A nanobody against a DUF2963 protein from Candidatus Phytoplasma solani

A phenylalanine on a target loop was the landmark of this site, surrounded in the starting model by side chains from the nanobody's first two binding loops, CDR1 and CDR2. It belonged to a DUF2963 domain-containing protein from Candidatus Phytoplasma solani. Nothing here was tested at the bench: all structures and outcomes were model-based predictions.

Target sequence: MIEKEIFYLNKEKNKIDYIKEYDKETQKLFKIFYYCFDGKTIMFINEYDEETQMLIKETNYYFMKEKIHYISKYEYNKKLCINVKIKDIFFLLDGKTINYIKEYDKEEQRLIRYIKYYTNGQIECIQEYLTPETTCFPNTEPQILIKETFYRDDGKTIHLIKEYDKGDRGKDTLIKIIDEKVCCQCLLKYS

Starting nanobody: QVQLVESGGGLVQAGGSLRLSCTASGRTSSILFMAWFRQAPGKEREFLATVYLPDDSTYYMDSVKGRFTISRDKGKNTVYLQMDSLKPEDTAVYYCTAVSKGYERVQYWGQGTQVTVSS

The predicted pose of the binder on its target:
Amino acid sequence: MIEKEIFYLNKEKNKIDYIKEYDKETQKLFKIFYYCFDGKTIMFINEYDEETQMLIKETNYYFMKEKIHYISKYEYNKKLCINVKIKDIFFLLDGKTINYIKEYDKEEQRLIRYIKYYTNGQIECIQEYLTPETTCFPNTEPQILIKETFYRDDGKTIHLIKEYDKGDRGKDTLIKIIDEKVCCQCLLKYS
Amino acid sequence: QVQLVESGGGLVQAGGSLRLSCTASGRTSSILFMAWFRQAPGKEREFLATVYLPDDSTYYMDSVKGRFTISRDKGKNTVYLQMDSLKPEDTAVYYCTAVSKGYERVQYWGQGTQVTVSS
């Protein structure tokens, strides 16, 4: 059961500013729709955990196109005692096809994984970044790529693996290439 | 917290041009839109133009389309409103606004800059 509260930009109440949605029984806010200055087109949507009232999801639209640009997901950070971003899902201009996903470490809020997709919905590439468990200044340290896994368009057959030297003063140095075009013994051909 | 500072207002003859500037400072990383509004005496605040910061796309109200141009300098966190072919009807206080996202949307307003167009 959903209760809505509509806020308008103008006295005539024909241009929407935002809409709040509440659970009718609990009276807890769980969703807000924010509109663009035209009073008609959704800008973004925030969703909240009813019990904790913390942000859990944000849906962002391509400007004036009514098509999803990206969705952000949030989870609890014990150190900060709030929800922090852990995931961004980016869509192509059609607002339906996933282009790529970014995943973040909850503790330091740094990029840890980037997943690129083919237009057919299969995984094209996975990039993995150094986990910042030992860093004192996560906001100022460069993001260090440690591995790239490239897939063929079936999203299952590994085409290529690149591995990089991690932790070497924040530099990415290519140290290993593995080509999966050959049988299981192909990993030995890397040298 | 975001602070917005407008400049560039003044007195200009009809048919003339002015360029307004708005510089954002503070916690600017979450700003999604920057926009220009104006308010003439006795009227409601009127939306004019906006820029969507992630991709720099722009949108204009019909009343100013073709005469006003919004643009951005990413390096200075500054948005401009180039106003050409000004009319006495454009006389108003011009306001810069920014919309940031987060736990809830926050909308910030500048102090306004007076634009007066003489006939």
């Amino acid at each position: 059961m959903i209760e809505k509260e509509i806020f308008y930009l103008n006295k005539e109440k024909n241009k929407i500013d935002y809409i709040k949605e509440y659970d009718k029984e609990t009276q807890k806010l769980f969703k807000i729709f924010y509109y663009c200055f035209d009073g008609k087109t959704i800008m973004f949507i925030n969703e909240y955990d009813e019990e904790t009232q913390m942000l859990i999801k944000e849906t962002n639209y391509y400007f004036m196109k009514e098509k999803i640009h990206y969705i952000s997901k949030y989870e609890y950070n014990k150190k900060l005692c709030i929800n922090v971003k852990i995931k961004d899902i980016f869509f192509l201009l059609d607002g339906k096809t996933i282009n790529y996903i970014k995943e973040y470490d909850k503790e330091e809020q740094r990029l840890i994984r980037y997943i690129k997709y083919y237009t057919n919905g299969q995984i094209e590439c996975i990039q993995e970044y150094l986990t910042p468990e030992t860093t004192c200044f996560p906001n100022t340290e460069p993001q260090i790529l440690i591995k790239e896994t490239f897939y063929r368009d079936d999203g299952k057959t590994i085409h290529l693996i690149k591995e990089y030297d991690k932790g070497d003063r924040g530099k990415d140095t290519l140290i290993k290439i593995i080509d999966e075009k050959v049988c299981c013994q192909c990993l030995l051909k890397y040298s | 917290q975001v602070q917005l500072v407008e400049s560039g207002g003044g007195l200009v003859q009809a048919g003339g041009s002015l360029r307004l500037s708005c510089t954002a400072s503070g916690r600017t990383s979450s700003i999604l839109f920057m926009a220009w509004f104006r308010q003439a005496p006795g009227k409601e605040r009127e939306f004019l133009a906006t820029v969507y910061l992630p991709d720099d796309s722009t949108y204009y109200m019909d009343s100013v389309k073709g005469r006003f141009t919004i643009s951005r300098d990413k390096g200075k966190n500054t948005v401009y409103l180039q106003m050409d072919s000004l009319k006495p009807e454009d006389t108003a206080v011009y306001y810069c606004t920014a919309v940031s996202k987060g736990y809830e949307r926050v909308q910030y307003w500048g102090q306004g800059t007076q634009v007066t167009v003489s006939s």

Numbering ran sequentially along each chain, without an antibody scheme. The landmark was the target's Phe63. A second target loop residue, Phe37, met the binder's framework and all three CDRs, while CDR3 lay across target strands bearing Tyr34, Phe44, Asn46, Tyr48 and the acidic Asp17 and Glu58. Each mutant was made from, and compared with, the best binder so far, called the working design.

According to the structural model, E104Q in CDR3 greatly decreased binding. The binder's glutamate had rested against target Ile32, whereas the glutamine lay against Tyr34. Binder Leu32 also lost target Met43 and Phe44, and binder Lys101 lost Phe44. Because the two side chains are nearly the same shape, the negative charge may have mattered, though the contacts showed no partner for it.

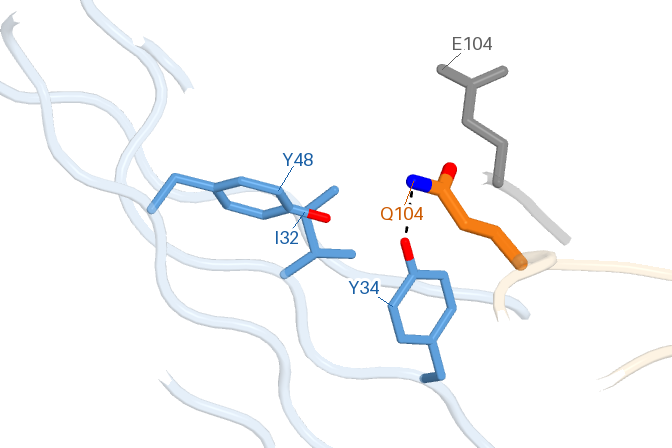
E104Q near target Ile32, Tyr34 and Tyr48 in superimposed models, with the old side chain gray, the new one orange and target residues blue. These views use one predicted model apiece and draw its polar contacts as dashes; only those that persist from model to model count as bonds in the text.

Versus the working design, the Y103K mutant was predicted to be a far weaker binder. Tyr103 in CDR3 had lain against target Tyr48, Gln53 and Met54 and hydrogen-bonded to the Gln53 backbone, while its own backbone bonded to target Asn46 and Tyr48. Lysine held no lasting contact, which suggested that a flexible, charged chain was a poor substitute for a flat ring.

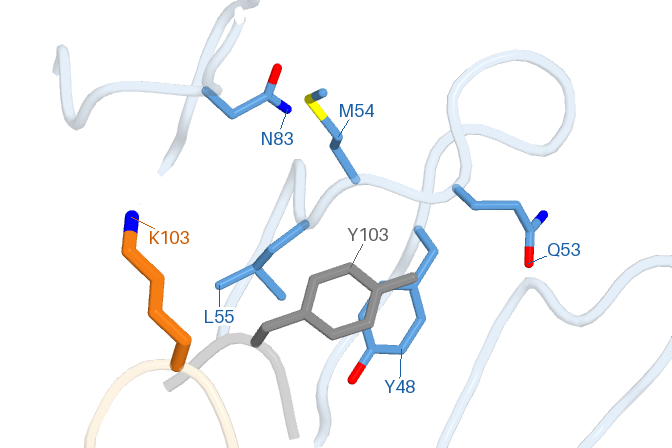
Y103K beside target Tyr48, Gln53, Met54 and Leu55.

For Y103S, the predicted consequence was a large loss in complex formation. Serine kept a hydroxyl group but had neither the reach of tyrosine nor its broad surface to set against target Tyr48. The model could not place this mutant reliably, so its contacts could not be interpreted.

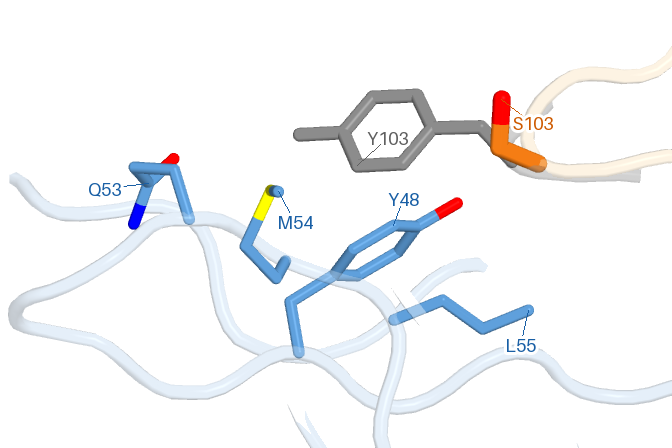
Y103S with target Tyr48, Gln53, Met54 and Leu55.

Predicted affinity was reduced after Y59F in CDR2 was combined with Y103A. Binder Phe59 kept the tyrosine's contacts with target Phe63 and Met64, but Ala103 only grazed target Asn46, Tyr48 and Leu55, and binder Gly102 lost its backbone hydrogen bond to Asn46. The missing ring at 103 was the likelier cause, although the mutations were not separated and the contacts did not explain why this pair cost less than serine alone.

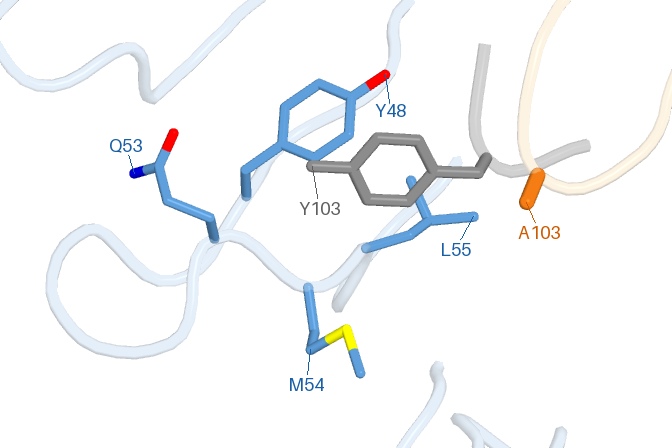
Y103A near target Tyr48, Gln53, Met54 and Leu55.

With K101N in CDR3, predicted binding improved. Lysine had touched target Phe44, formed a salt bridge with Glu58 and hydrogen-bonded to Tyr70. Asparagine gave up the salt bridge and Tyr70, but stayed against Phe44 and hydrogen-bonded to target Asn46 and Glu58. Binder Val99 also reached Phe44, binder Tyr52 reached His69, and binder Arg105 bonded to the backbone of target Tyr35, although Leu32 and Ser57 of the binder each lost some packing. A short amide, able both to donate and to accept hydrogen bonds, may have seated the loop better. K101N entered the working design.

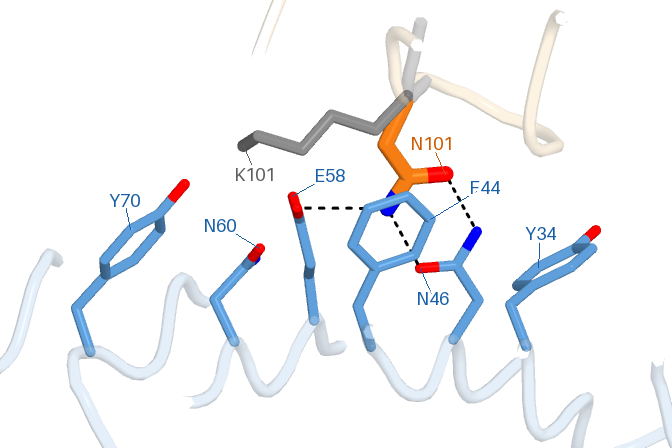
K101N among target Phe44, Asn46, Glu58, Asn60 and Tyr70.

The N101G mutant was predicted to bind much worse. With no side chain, it merely brushed target Phe44 and Glu58, and the amide's hydrogen bonds disappeared. So did the recently gained contacts of binder Val99 and Arg105. Asparagine's advantage therefore seemed to involve its own interactions, beyond simply being smaller than lysine.

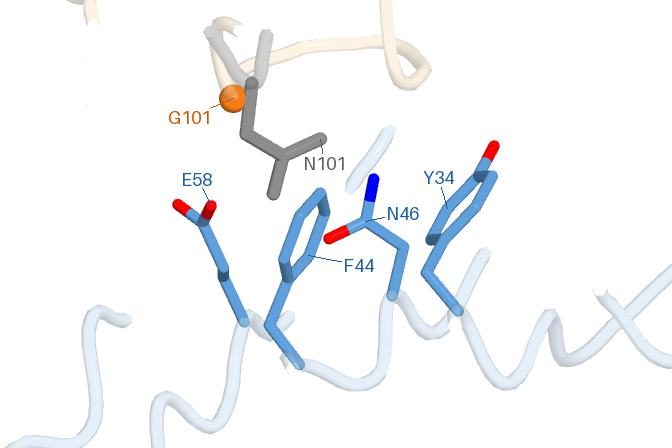
N101G with target Tyr34, Phe44, Asn46 and Glu58.

In the model, N101R decreased binding. Arginine might have seemed a natural partner for target Glu58, yet it only lay against that residue, without a salt bridge or the asparagine's hydrogen bonds. The same Val99 and Arg105 contacts were lost. Here, fit appeared to count for more than opposite charge.

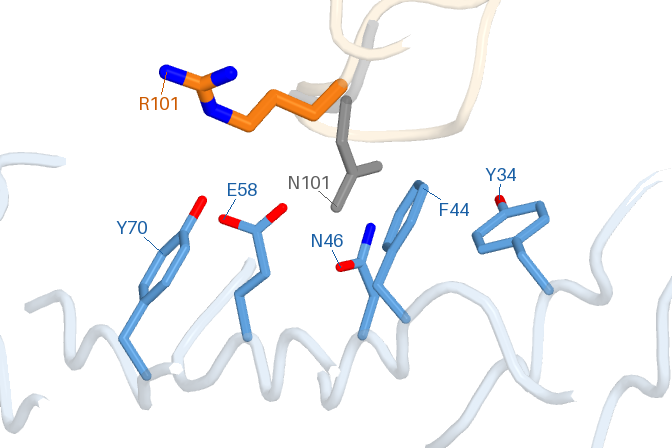
N101R beside target Phe44, Asn46, Glu58 and Tyr70.

Compared with the working design, E104T was expected to be a far weaker binder. Glu104 now only skimmed target Tyr34, Asn46 and Tyr48, so it looked easy to replace. With the shorter, neutral, branched threonine, however, no dependable binding arrangement emerged. The glutamate's sparse contacts did not account for this.

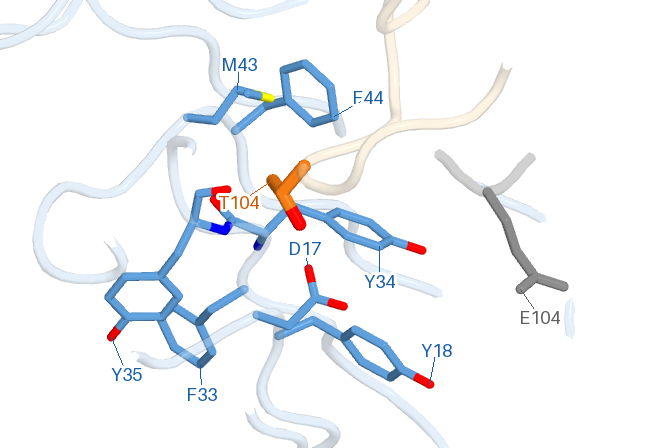
E104T laid onto the earlier design's pose, with target Asp17, Tyr34, Met43 and Phe44.

R105G in CDR3 brought a large predicted loss in complex formation. Arginine had formed a salt bridge with target Asp17, leaned on Tyr34 and Phe44, and hydrogen-bonded with Tyr34 and Tyr35. Glycine maintained none of this. Binder residues 101, 102 and 103 all lost their hydrogen bonds to target Asn46, and a few new contacts did not compensate. Arg105 appeared to hold much of the loop in position.

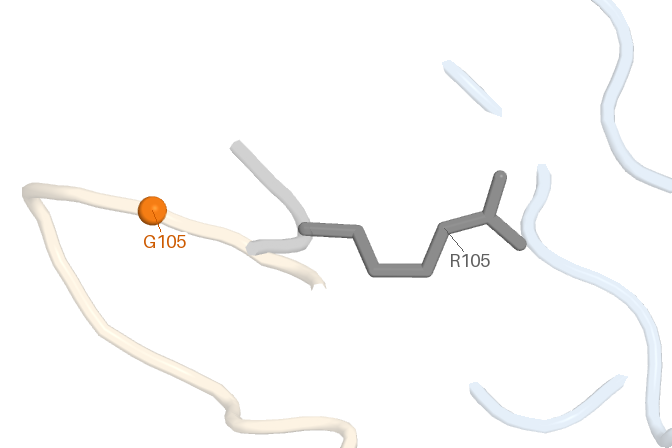
R105G in superimposed models, with no target residue near enough to be drawn.

Predicted affinity fell sharply after Y103L, and the model found no trustworthy placement for the mutant. Leucine offered hydrophobic bulk, but no flat ring for target Tyr48 and no hydroxyl for the Gln53 backbone. Together with lysine, serine and alanine, it suggested that this spot favored tyrosine's combination of shape and polarity.

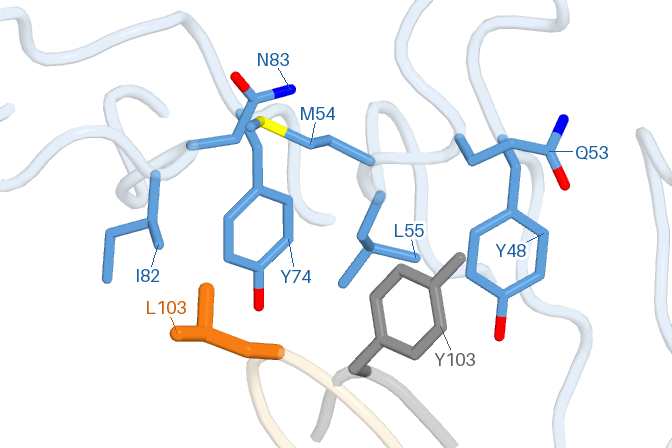
Y103L near target Tyr48, Gln53, Met54 and Leu55.

With Q107M at the end of CDR3, predicted binding held steady. Methionine settled against target Phe37, which glutamine had hardly reached. Meanwhile binder Thr50 lost Phe37, and binder Arg105 lost its bond to the target's Tyr35 backbone. The changes may have cancelled out, and the working design kept Gln107.

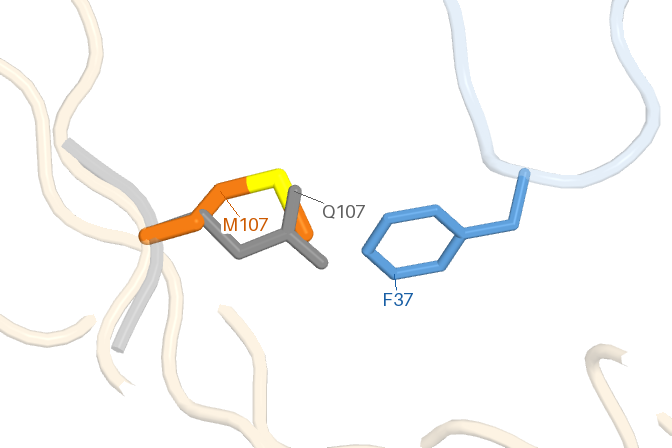
Q107M beside target Phe37.

The S57T mutant, altered in CDR2, was predicted to bind better. Serine had been only in slight contact with target Phe63, whereas threonine sat against it. The added methyl group plausibly gave the ring more nonpolar surface to meet, even as binder Gly102 lost its backbone bond to target Asn46. S57T was carried forward.

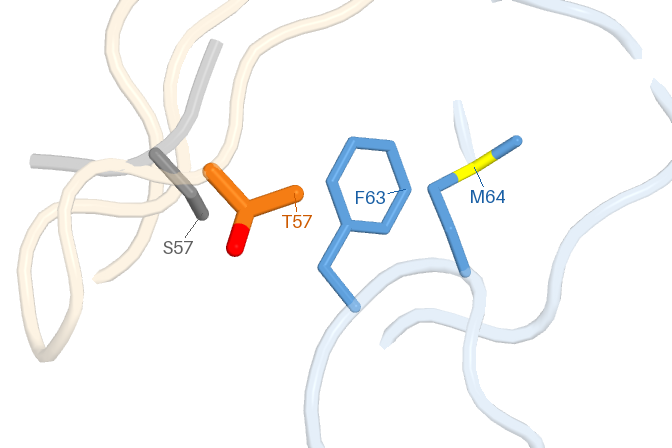
S57T with target Phe63 and Met64.

According to the model, E104Y greatly decreased binding. Unlike the lightly engaged glutamate, tyrosine hydrogen-bonded to target Asp17 and pressed against Tyr34 and Phe44. But these were the partners of binder Arg105, and the nanobody shifted on the target. Binder Leu32, Ala35 and Tyr52 lost contacts with target Phe44, Phe37 and His69, respectively. A residue could thus gain contacts at the apparent expense of the wider interface.

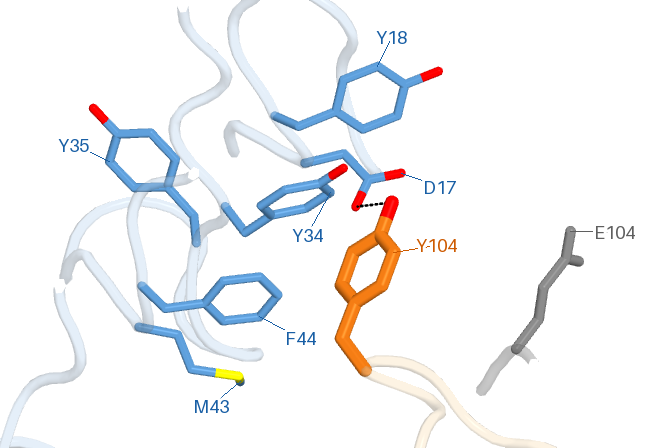
E104Y in superimposed models, near target Asp17, Tyr34, Met43 and Phe44.

Versus the working design, the CDR3 mutant S100I was predicted to be about as good a binder. Serine had scarcely touched target Phe44, and isoleucine made no persistent contact, so the added hydrophobic surface apparently went unused. Ser100 stayed.

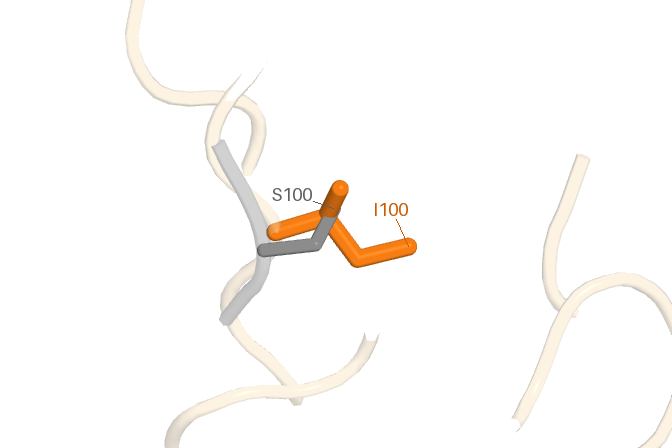
S100I, with no target residue close enough to be shown.

Together, N101K and E104G caused a large predicted loss in complex formation. Lysine restored the salt bridge with target Glu58 and hydrogen-bonded to Asn60 and Tyr70, but gave up the bond to Asn46. Glycine, like the glutamate, touched the target only lightly. Binder Tyr52 lost target His69, and binder Val99 lost Phe44. The cost could not be divided between the mutations, though the result agreed with earlier mutants at both positions.

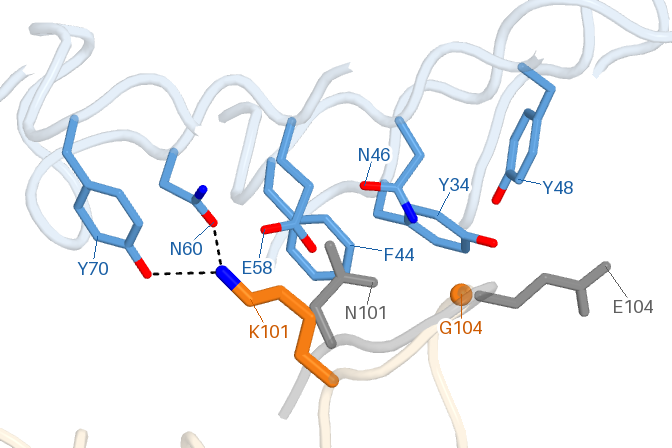
N101K and E104G among target Tyr34, Phe44, Asn46, Glu58, Asn60 and Tyr70.

Affinity was predicted to drop steeply after F33D in CDR1. The binder's phenylalanine had nestled against target Met43 and Phe63. Aspartate made only glancing contact with Phe63, and the nanobody adopted a different pose. Putting a short, charged group on this nonpolar patch probably sacrificed packing while offering the charge nothing in place of water.

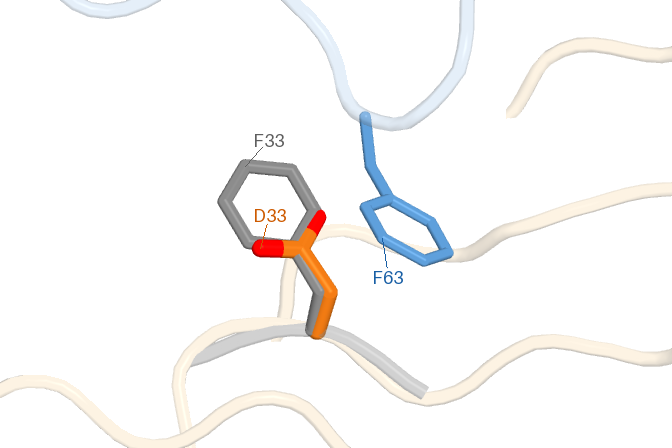
F33D in superimposed models, with target Phe63.

With F33I in CDR1 and P54V in CDR2, predicted binding improved. Binder Ile33 kept target Met43 and Phe63 and added Phe37, so an aromatic ring seemed unnecessary there. Binder Pro54 had touched target His69, whereas valine lay against Tyr70 and Phe90. Framework Phe47 gained target Phe63 and Met64, and binder Asp55 took over from Tyr52 in hydrogen-bonding to His69. Binder Thr57 lost Phe63 and Val99 lost Phe44. Broader hydrophobic coverage was a plausible explanation, but neither mutation could be credited alone. Both joined the working design.

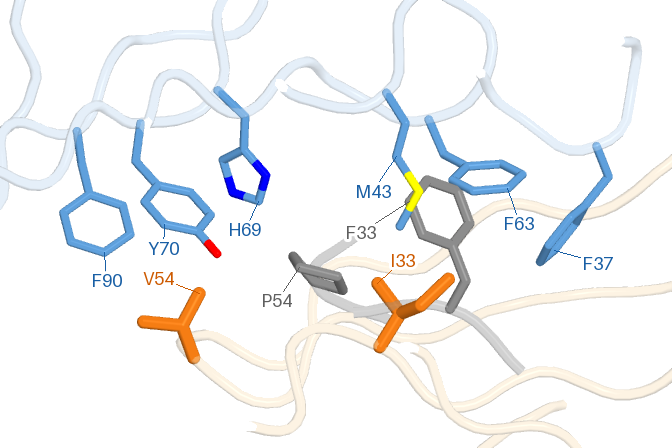
F33I and P54V with target Phe37, Met43, Phe63, His69, Tyr70 and Phe90.

The R105Y mutant was predicted to bind much worse. Tyrosine preserved the packing against target Tyr34 and Phe44, but lost the Asp17 salt bridge and the backbone hydrogen bond to Tyr34. Binder Tyr103 also lost its backbone bond to target Asn46, as it had with glycine at 105. Bulk alone seemed insufficient without arginine's charge and hydrogen bonding.

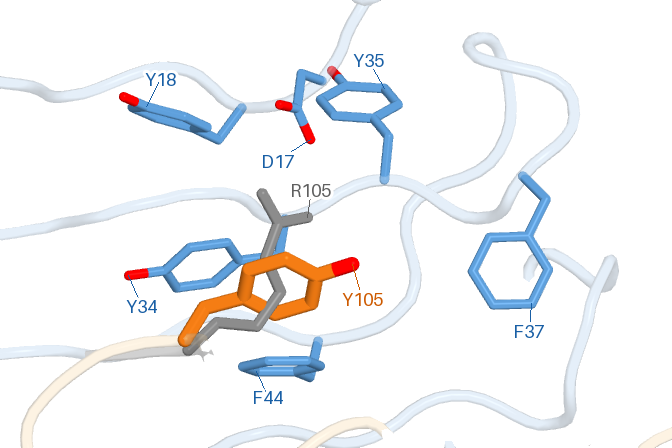
R105Y near target Asp17, Tyr34, Phe37 and Phe44.

The best design overall carried F33I, P54V, S57T and K101N. It was predicted to bind far better than the starting nanobody, with a confidently modelled interface.

Final nanobody: QVQLVESGGGLVQAGGSLRLSCTASGRTSSILIMAWFRQAPGKEREFLATVYLVDDTTYYMDSVKGRFTISRDKGKNTVYLQMDSLKPEDTAVYYCTAVSNGYERVQYWGQGTQVTVSS

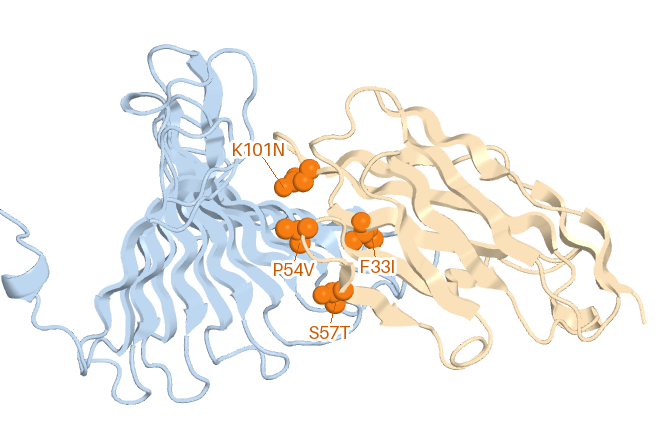
The whole final complex, with the target pale blue, the binder pale orange and side chains that differ from the start as orange spheres.

The predictions favored precise polar chemistry in CDR3. Binder Tyr103 supplied a ring for target Tyr48, a hydrogen bond to the Gln53 backbone, and backbone bonds to Asn46 and Tyr48. Binder Arg105 paired with target Asp17 while lying against Tyr34 and Phe44. At binder position 101, a short amide bridging target Asn46 and Glu58 was preferred to a long basic chain or to glycine. Binder Glu104 was best left acidic: in the final model it formed a salt bridge with target Lys20, a possible but unproven reason why every mutant lacking it fared poorly.

Elsewhere, the predictions favored nonpolar surface around target Phe37, Met43 and Phe63, supplied by binder Ile33 together with framework Phe37 and Phe47, CDR2 Thr50, Tyr52 and Tyr59, and CDR3 Val99. Binder Val54 extended that coverage to target Tyr70 and Phe90, though it was tried only alongside Ile33. Threonine was preferred to serine at binder position 57, where it ended up against target Tyr62 and His69. The models argued against an acid at binder position 33, against replacing Tyr103, Glu104 or Arg105, and against expecting much from extra hydrophobic bulk at 100 or 107.